# Designing a minibinder against Paenibacillus FE782_22950

The target is the UPF0102 protein FE782_22950 from Paenibacillus, or possibly one domain of it. Its site spans a helix, the following loop and a strand, and faces the sheet of a 64-residue minibinder. All structures and binding effects described here come from computation, and none has been measured.

Target sequence: MNGGRRKATGAAGEAAAAAYLRSVGYAVVASNWRCRYGEVDLVAEAKDGALVFVEVRTRSEGTLGRFGAPLESITPKKQATLRRCAQSYLQRLPSAPAAVRFDCIGVVLDADGRSVSINHVDNAF

Starting binder: MEYNVYVFKIDKNEFLVRIPQGDKYKVYLVKVEEKSDLKEKLPGPLSKEIAEKIKEKIRKILNQ

Predicted complex (target, then binder):
């Protein structure tokens, strides 16, 4: 990946999403978790015992009017990847969670790379 | 013997199934109604008892 700006923007978005999750009571247990099927942006534990696999979508404030809402549906291909990653993660856990969820968090960044909005969708698929 | 079988609904007809296998676990993706689109199947060597327990748990979830 040659875009340092893209890496920095994605990292800022993921950091904002993680901070948000912690602020509302989740424990973030992994970030950028990789397996042979792909990568999960964040893995978190909800207070109710659910294990949550989180896709983070980051947008610049300047692009919102051109593309509409910051959260788009997660593609079937990405959904399949996330399900396979969840399969792999669950296989390695010593004890089963209470439930499994797939969430999406939309982050909008300003021109300075600071988050200006967070949109958390539970059970995004 | 009691088996720690866990079933997690992840879509309308799709489940993650965690079963013990020795000292470890195996997790399968299971589609219930459409075999041509199955991403993962129950392994053939599963005991009938474990297979029936998985089916029972899925049926309960689908029936509420």
């Amino acid at each position: 990946m040659n875009g340092g700006r893209r890496k920095a923007t994605g990292a800022a978005g993921e950091a904002a999403a993680a901070a948000y999750l912690r602020s509302v009571g989740y424990a973030v247990v992994a970030s950028n978790w990789r397996c042979r099927y792909g990568e999960v942006d964040l893995v978190a534990e909800a207070k109710d015992g659910a294990l949550v696999f989180v896709e983070v979508r980051t947008r610049s404030e300047g692009t919102l009017g051109r593309f509409g809402a910051p959260l788009e549906s997660i593609t079937p291909k990405k959904q399949a990847t996330l399900r396979r990653c969840a399969q792999s993660y669950l296989q390695r856990l010593p004890s089963a969670p209470a439930a499994v969820r797939f969430d999406c968090i939309g982050v909008v960044l300003d021109a300075d790379g600071r988050s200006v909005s967070i949109n958390h969708v539970d059970n995004a698929f | 013997m009691e088996y720690n079988v866990y079933v997690f609904k992840i879509d309308k007809n799709e489940f993650l199934v965690r079963i013990p296998q020795g000292d470890k676990y195996k997790v399968y993706l299971v589609k219930v109604e459409e075999k041509s689109d199955l991403k993962e199947k129950l392994p053939g060597p599963l005991s009938k008892e474990i297979a029936e327990k998985i089916k029972e748990k899925i049926r309960k979830i689908l029936n509420q």

Each candidate is built from the current lead, initially the starting binder, and compared with it.

## 1. Y6F

True or false: Y6F weakens binding to the target. False; predicted binding barely shifts. On the binder's first strand, Y6 and F6 both rest against target A96, so the hydroxyl appears dispensable. The lead is unchanged.

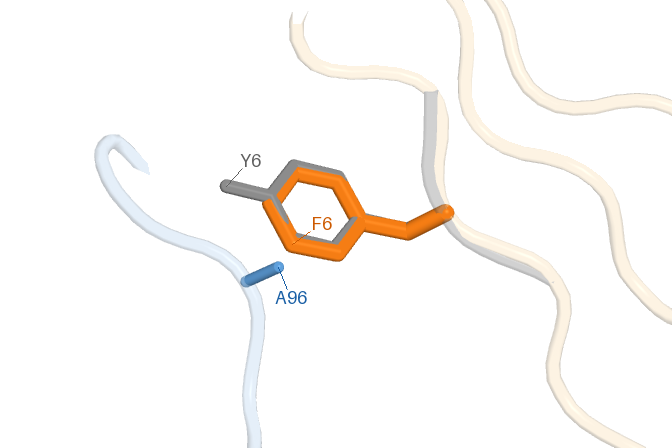
Y6F beside target A96, with the old side chain gray, the new one orange and target residues blue. The close-ups each come from a single predicted structure, whose polar contacts are dashed; the text goes by what most predictions agree on, which may be fewer bonds.

## 2. M1E/V27S/E34S

Would M1E/V27S/E34S be a stronger or a weaker binder? Weaker, it seems, and the model cannot place it reliably. In the lead, third-strand V27 lies against target Q87, L90 and Q91 and forms backbone hydrogen bonds with both glutamines. Serine offers less nonpolar surface, while binder loop residues M1 and E34 have no lasting target contact. V27S is the likeliest cause, though this candidate cannot isolate it.

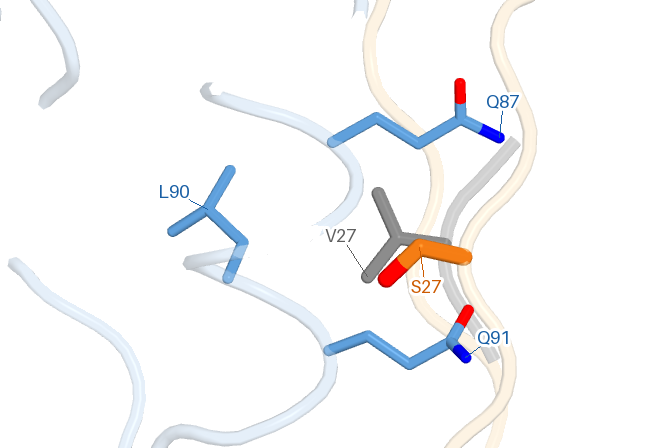
V27S near target Q87, L90 and Q91, laid onto the earlier pose.

## 3. L29Y

Could L29Y give the binder a tighter hold? No, the predicted hold stays similar. Third-strand L29 only grazes target Q87, and tyrosine merely brushes R83 and Q87. This peripheral position seems to accept a ring without profiting from it, so leucine stays.

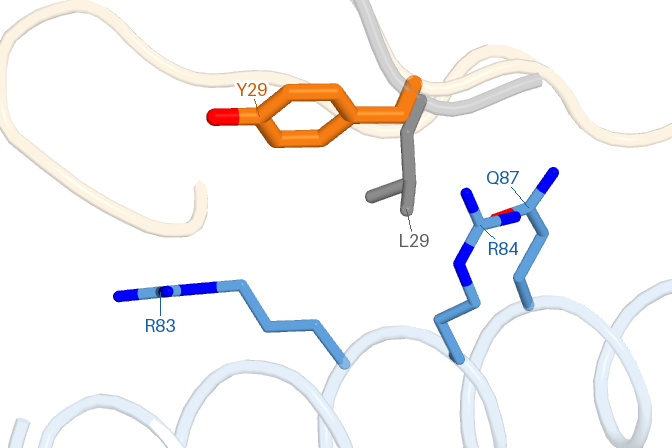
L29Y with target R83, R84 and Q87.

## 4. Y6H/F8D/L16I

If Y6H/F8D/L16I were made, would you call the result stronger or weaker? Weaker, by prediction, with no dependable binding arrangement. In the lead, Y6 meets target A96, first-strand F8 covers P97, A99 and V100, and second-strand L16 meets Q87 and L90. Aspartate would put a charge on a nonpolar patch, which is plausibly costly, but the other mutations may contribute.

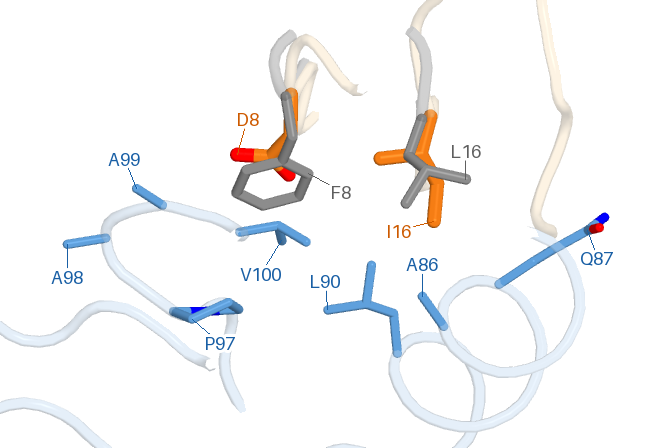
F8D and L16I near target Q87, L90, P97, A99 and V100, laid onto the earlier pose.

## 5. K26L

Does K26L compromise binding relative to the current lead? Yes, in the model it does, and the placement becomes uncertain. Third-strand K26 only skims target Q91, too little contact to explain the loss. The mutation is dropped.

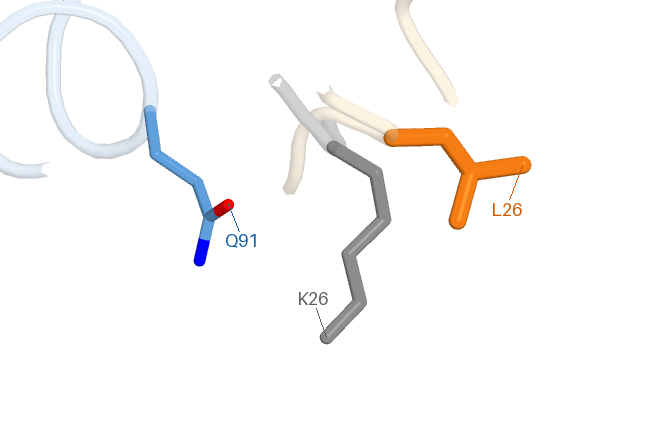
K26L near target Q91, laid onto the earlier pose.

## 6. I10T/L29H/E40W

Does I10T/L29H/E40W improve binding, or is it a liability? It is a predicted liability, leaving no trustworthy model of the complex. The lead's first-strand I10 nestles against target R83, V100 and F102, a largely nonpolar spot that may suit smaller, more polar threonine poorly. Binder L29 is marginal and E40, in the first helix, has no persistent contact, but the effects cannot be separated.

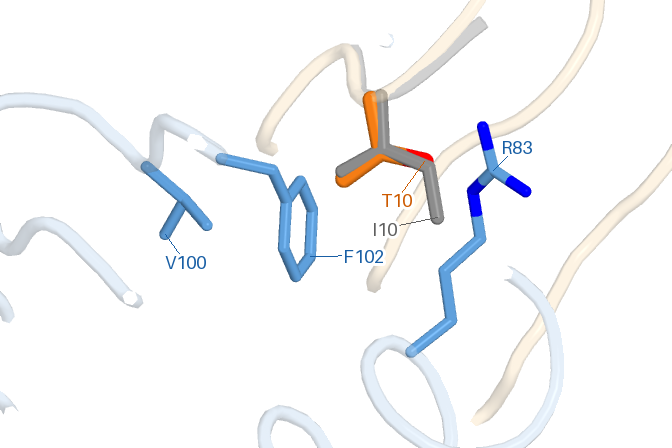
I10T with target R83, V100 and F102.

## 7. K39Q

True or false: K39Q makes the design a weaker binder. False; computed binding is about the same. Neither lysine nor glutamine at this first-helix position engages the target consistently, so the charge seems unimportant. The lead keeps K39.

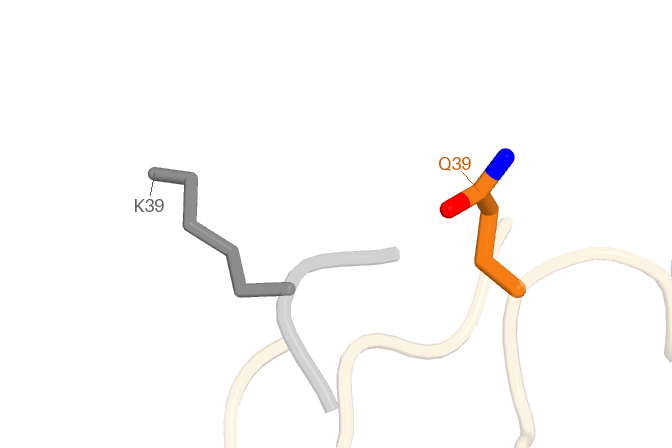
K39Q, with the old binder laid onto the new pose and no target residue close enough to draw.

## 8. F8V/I10R/K39L

Would the F8V/I10R/K39L variant bind more strongly or more weakly? More weakly, the prediction suggests, with its position on the target unresolved. Valine has less reach than F8 across target P97, A99 and V100, and arginine replaces I10 with a positive charge beside target R83. Either could hurt, whereas binder K39 has no regular contact to lose.

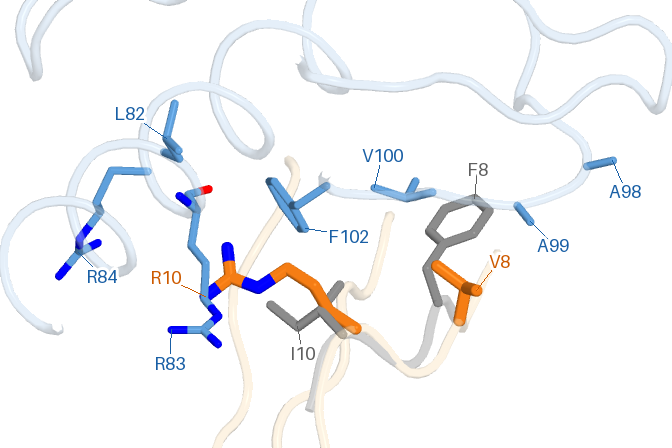
F8V and I10R near target R83, A99, V100 and F102, laid onto the earlier pose.

## 9. V27M

Could V27M tighten the binder's grip? No, a looser grip is predicted, without a reliable placement. Methionine is still nonpolar, but longer and more flexible than valine. Compact, branched V27 probably fits better against target Q87, L90 and Q91 and steadies the strand for its backbone hydrogen bonds.

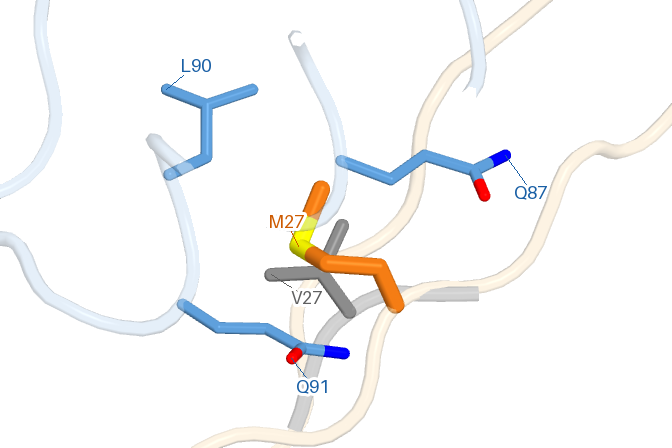
V27M with target Q87, L90 and Q91.

## 10. V27S

If V27S were made alone, would the result be stronger or weaker? Weaker in the model, which finds no convincing binding position. This mutation is therefore sufficient to account for the setback in candidate 2. With methionine also disfavored, the contact with target Q87, L90 and Q91 appears to need valine's shape as well as its nonpolar character.

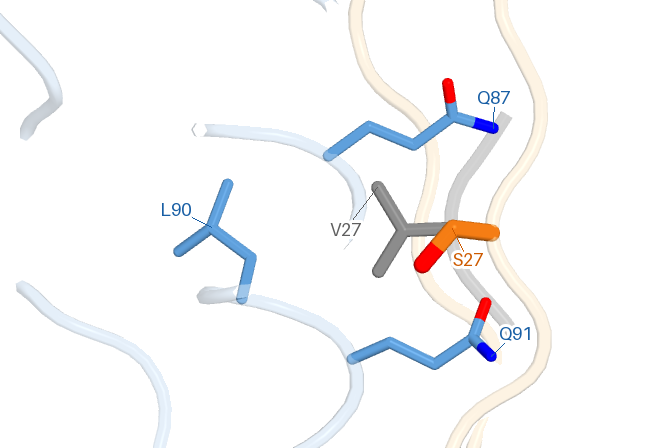
V27S near target Q87, L90 and Q91, laid onto the earlier pose.

## 11. F8E

Does F8E compromise binding? Yes, predicted binding suffers and the docking is doubtful. The F8 ring covers target P97, A99 and V100, whose side chains cannot compensate a buried carboxylate. Losing that broad nonpolar cover could also explain the candidates containing F8D and F8V.

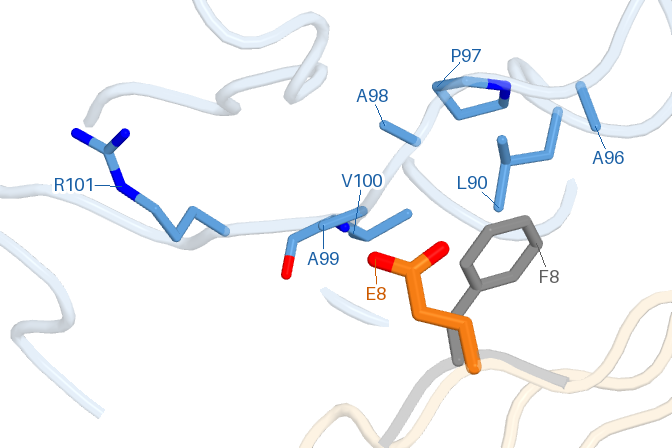
F8E near target P97, A99 and V100, laid onto the earlier pose.

## 12. I10K

Is I10K an improvement or a liability? A liability, computationally, with no secure placement. Lysine gives up isoleucine's fit against target R83, V100 and F102 and may repel R83. Since uncharged threonine also appears in a weaker candidate, the simplest inference is that this position needs nonpolar bulk.

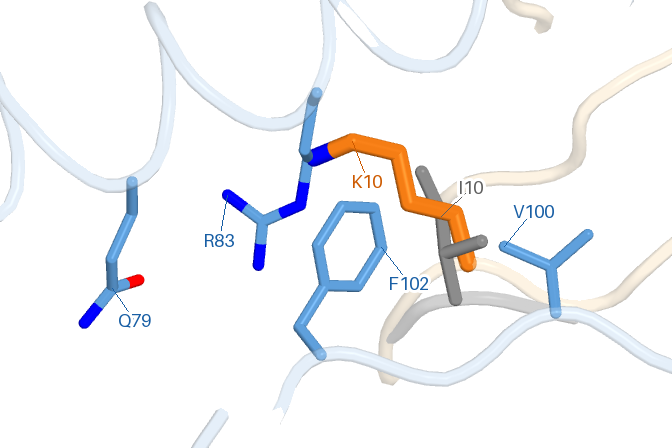
I10K near target Q79, R83, V100 and F102, laid onto the earlier pose.

## 13. F8H/D11S/E40T

True or false: F8H/D11S/E40T weakens binding. True, as predicted, and the binder's location is uncertain. Histidine offers target P97, A99 and V100 a more polar ring, while serine removes the salt bridge from first-strand D11 to target R83. Binder E40 has no stable contact. F8H fits the earlier pattern but cannot be singled out.

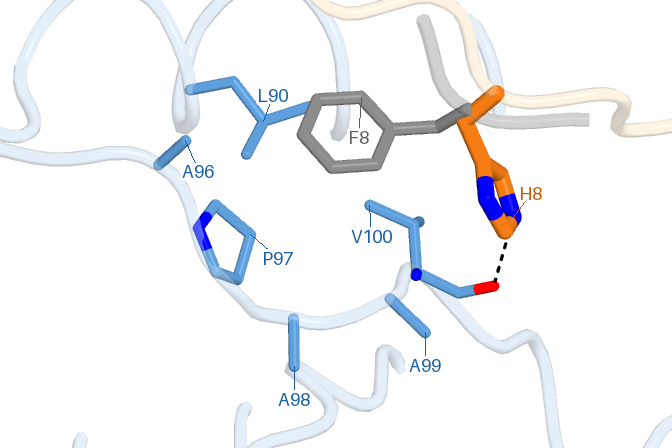
F8H with target L90, A96, P97, A99 and V100.

## 14. Y6D

Would Y6D be a stronger or a weaker binder? Far stronger, it seems, and it becomes the current lead. D6 lies against target A96 just as Y6 does, and third-strand Y25 gains contact with target Q91. Meanwhile binder D11 loses its salt bridge to R83, L16 its contact with L90, and R18 its hydrogen bond to the P94 backbone.

These contacts do not explain so large a gain. Replacing the ring with a short, charged side chain may let the binder settle differently, which the similarly bulky Y6F would not allow.

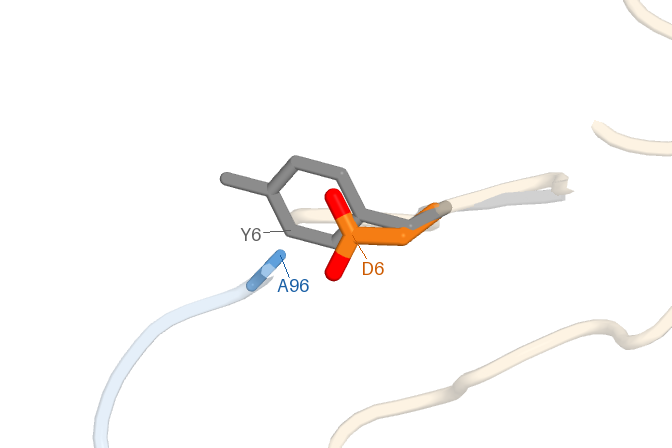
Y6D beside target A96.

## 15. K9R/L16F/P45G

Could K9R/L16F/P45G give a tighter hold? Yes, a tighter hold is predicted, and all three mutations join the lead. Where L16 reaches only target Q87, F16 spreads across R83, A86, Q87, L90, V100 and F102. Binder F8 also picks up target A96. First-strand position 9 just grazes target V100 before and after, and loop position 45 makes no sustained contact. The ring filling the space between the target's helix and strand is the likeliest explanation, although L16F is never tested alone.

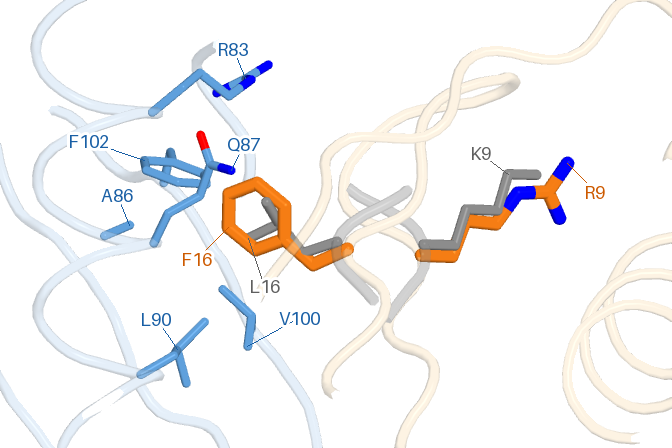
L16F and K9R with target R83, A86, Q87, L90, V100 and F102.

## 16. E2N/I19V/K35E

If E2N/I19V/K35E were made, would you expect a stronger or weaker binder? Stronger, according to the prediction, so this becomes the current lead. The mutations sit in a loop, the second strand and the first helix, respectively, and none holds a target contact before or after. The contacts leave the gain unexplained.

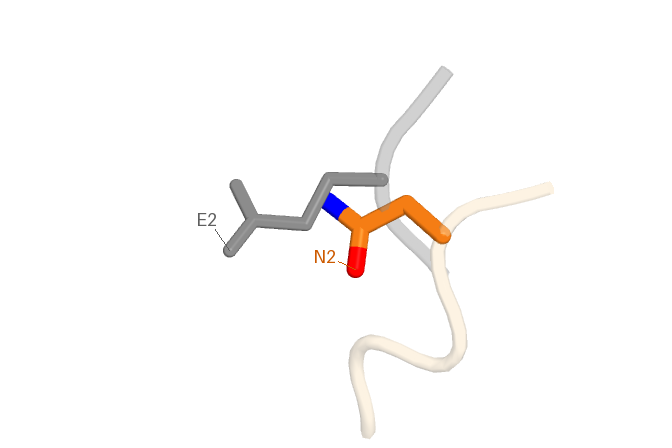
E2N, with no target residue close enough to draw.

## 17. N13T/K41R/K60E

Does N13T/K41R/K60E compromise binding relative to the current lead? No, it roughly matches it in the model and is not adopted. Loop position 13 and helical positions 41 and 60 have no lasting target contacts. Elsewhere, binder D11 regains its salt bridge to target R83 while F8 loses A96, changes that may be minor or offset each other.

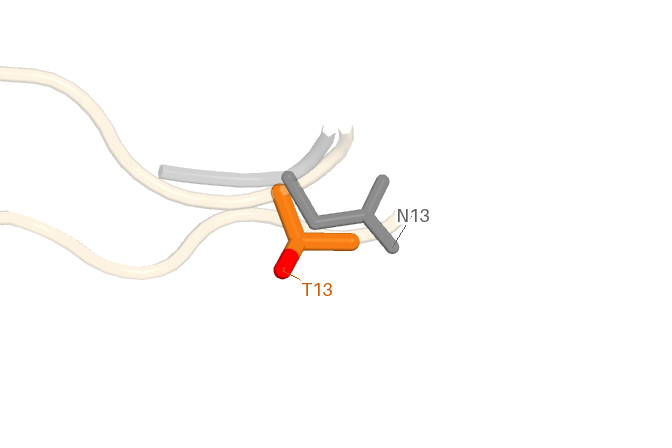
N13T, with no target residue near enough to show.

## 18. K24G

Does K24G improve binding, or is it a liability? Neither; it is predicted to be neutral. Glycine can destabilize a strand, but no cost shows at this third-strand position, where neither residue consistently meets the target. The lead retains K24.

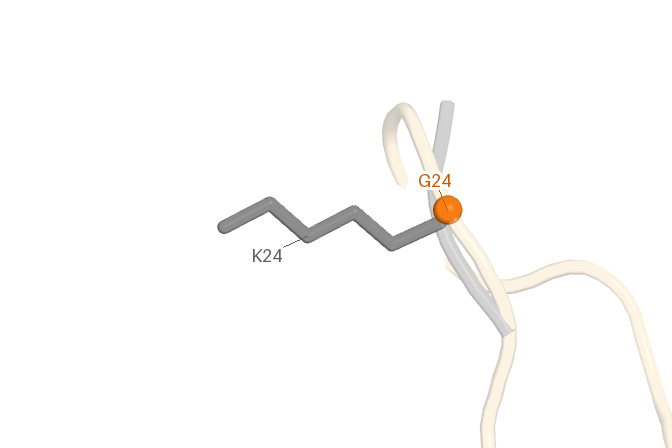
K24G, with no target residue within drawing range.

## 19. K31D/E34D/K60E

True or false: K31D/E34D/K60E makes a weaker binder. False; modelled binding hardly moves. These positions, in the third strand, a loop and the second helix, have no steady hold on the target, which probably explains why the charge reversals are tolerated. The lead stands.

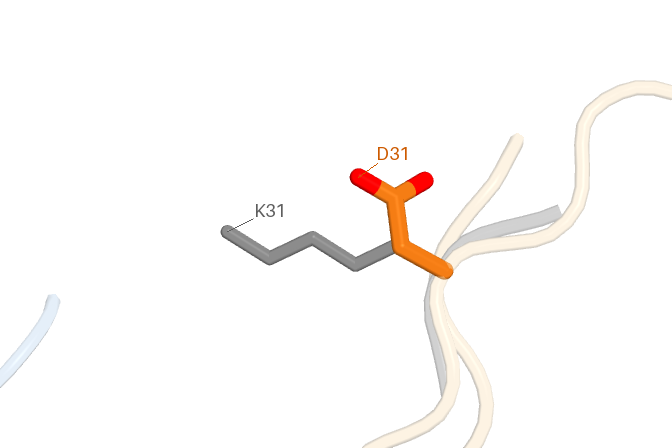
K31D, with no target residue close enough to draw.

## What this target wants from a binder

The best design is candidate 16, which carries E2N/Y6D/K9R/L16F/I19V/K35E/P45G. It is predicted to bind far better than the starting binder, with a confidently modelled interface.

Final binder: MNYNVDVFRIDKNEFFVRVPQGDKYKVYLVKVEEESDLKEKLPGGLSKEIAEKIKEKIRKILNQ

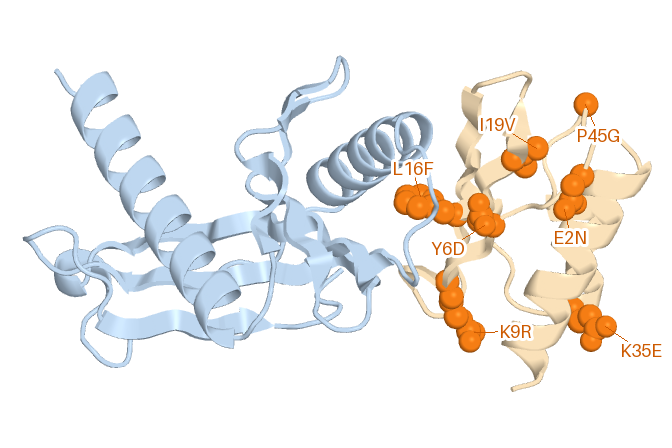
The final complex, with the target pale blue, the binder pale orange and side chains that differ from the start as orange spheres.

The predictions favor a nonpolar center on the binder's sheet. F8 supplies a broad ring over target A96, P97, A99 and V100, and I10 supplies branched bulk against R83, V100 and F102. An aromatic F16 spans the target's helix and strand, though its benefit is inferred from a combined change. Compact V27 fits against Q87, L90 and Q91 while its backbone bonds to the glutamines.

Around that center, the predictions prefer aspartate to tyrosine at binder position 6, beside target A96. In the final model, binder E14 forms a salt bridge with R83, R18 hydrogen-bonds to the backbone of L90 and L93, and Y25 rests on Q91 and bonds to the P94 backbone. These three binder positions remain untested by mutation.

The predictions argue against charged residues at binder positions 8 and 10 and, less directly, smaller or polar ones. They also disfavor serine or methionine at 27 and leucine at 26. Mutations away from the interface are often neutral in the models, although one such set helps for reasons the contacts do not reveal.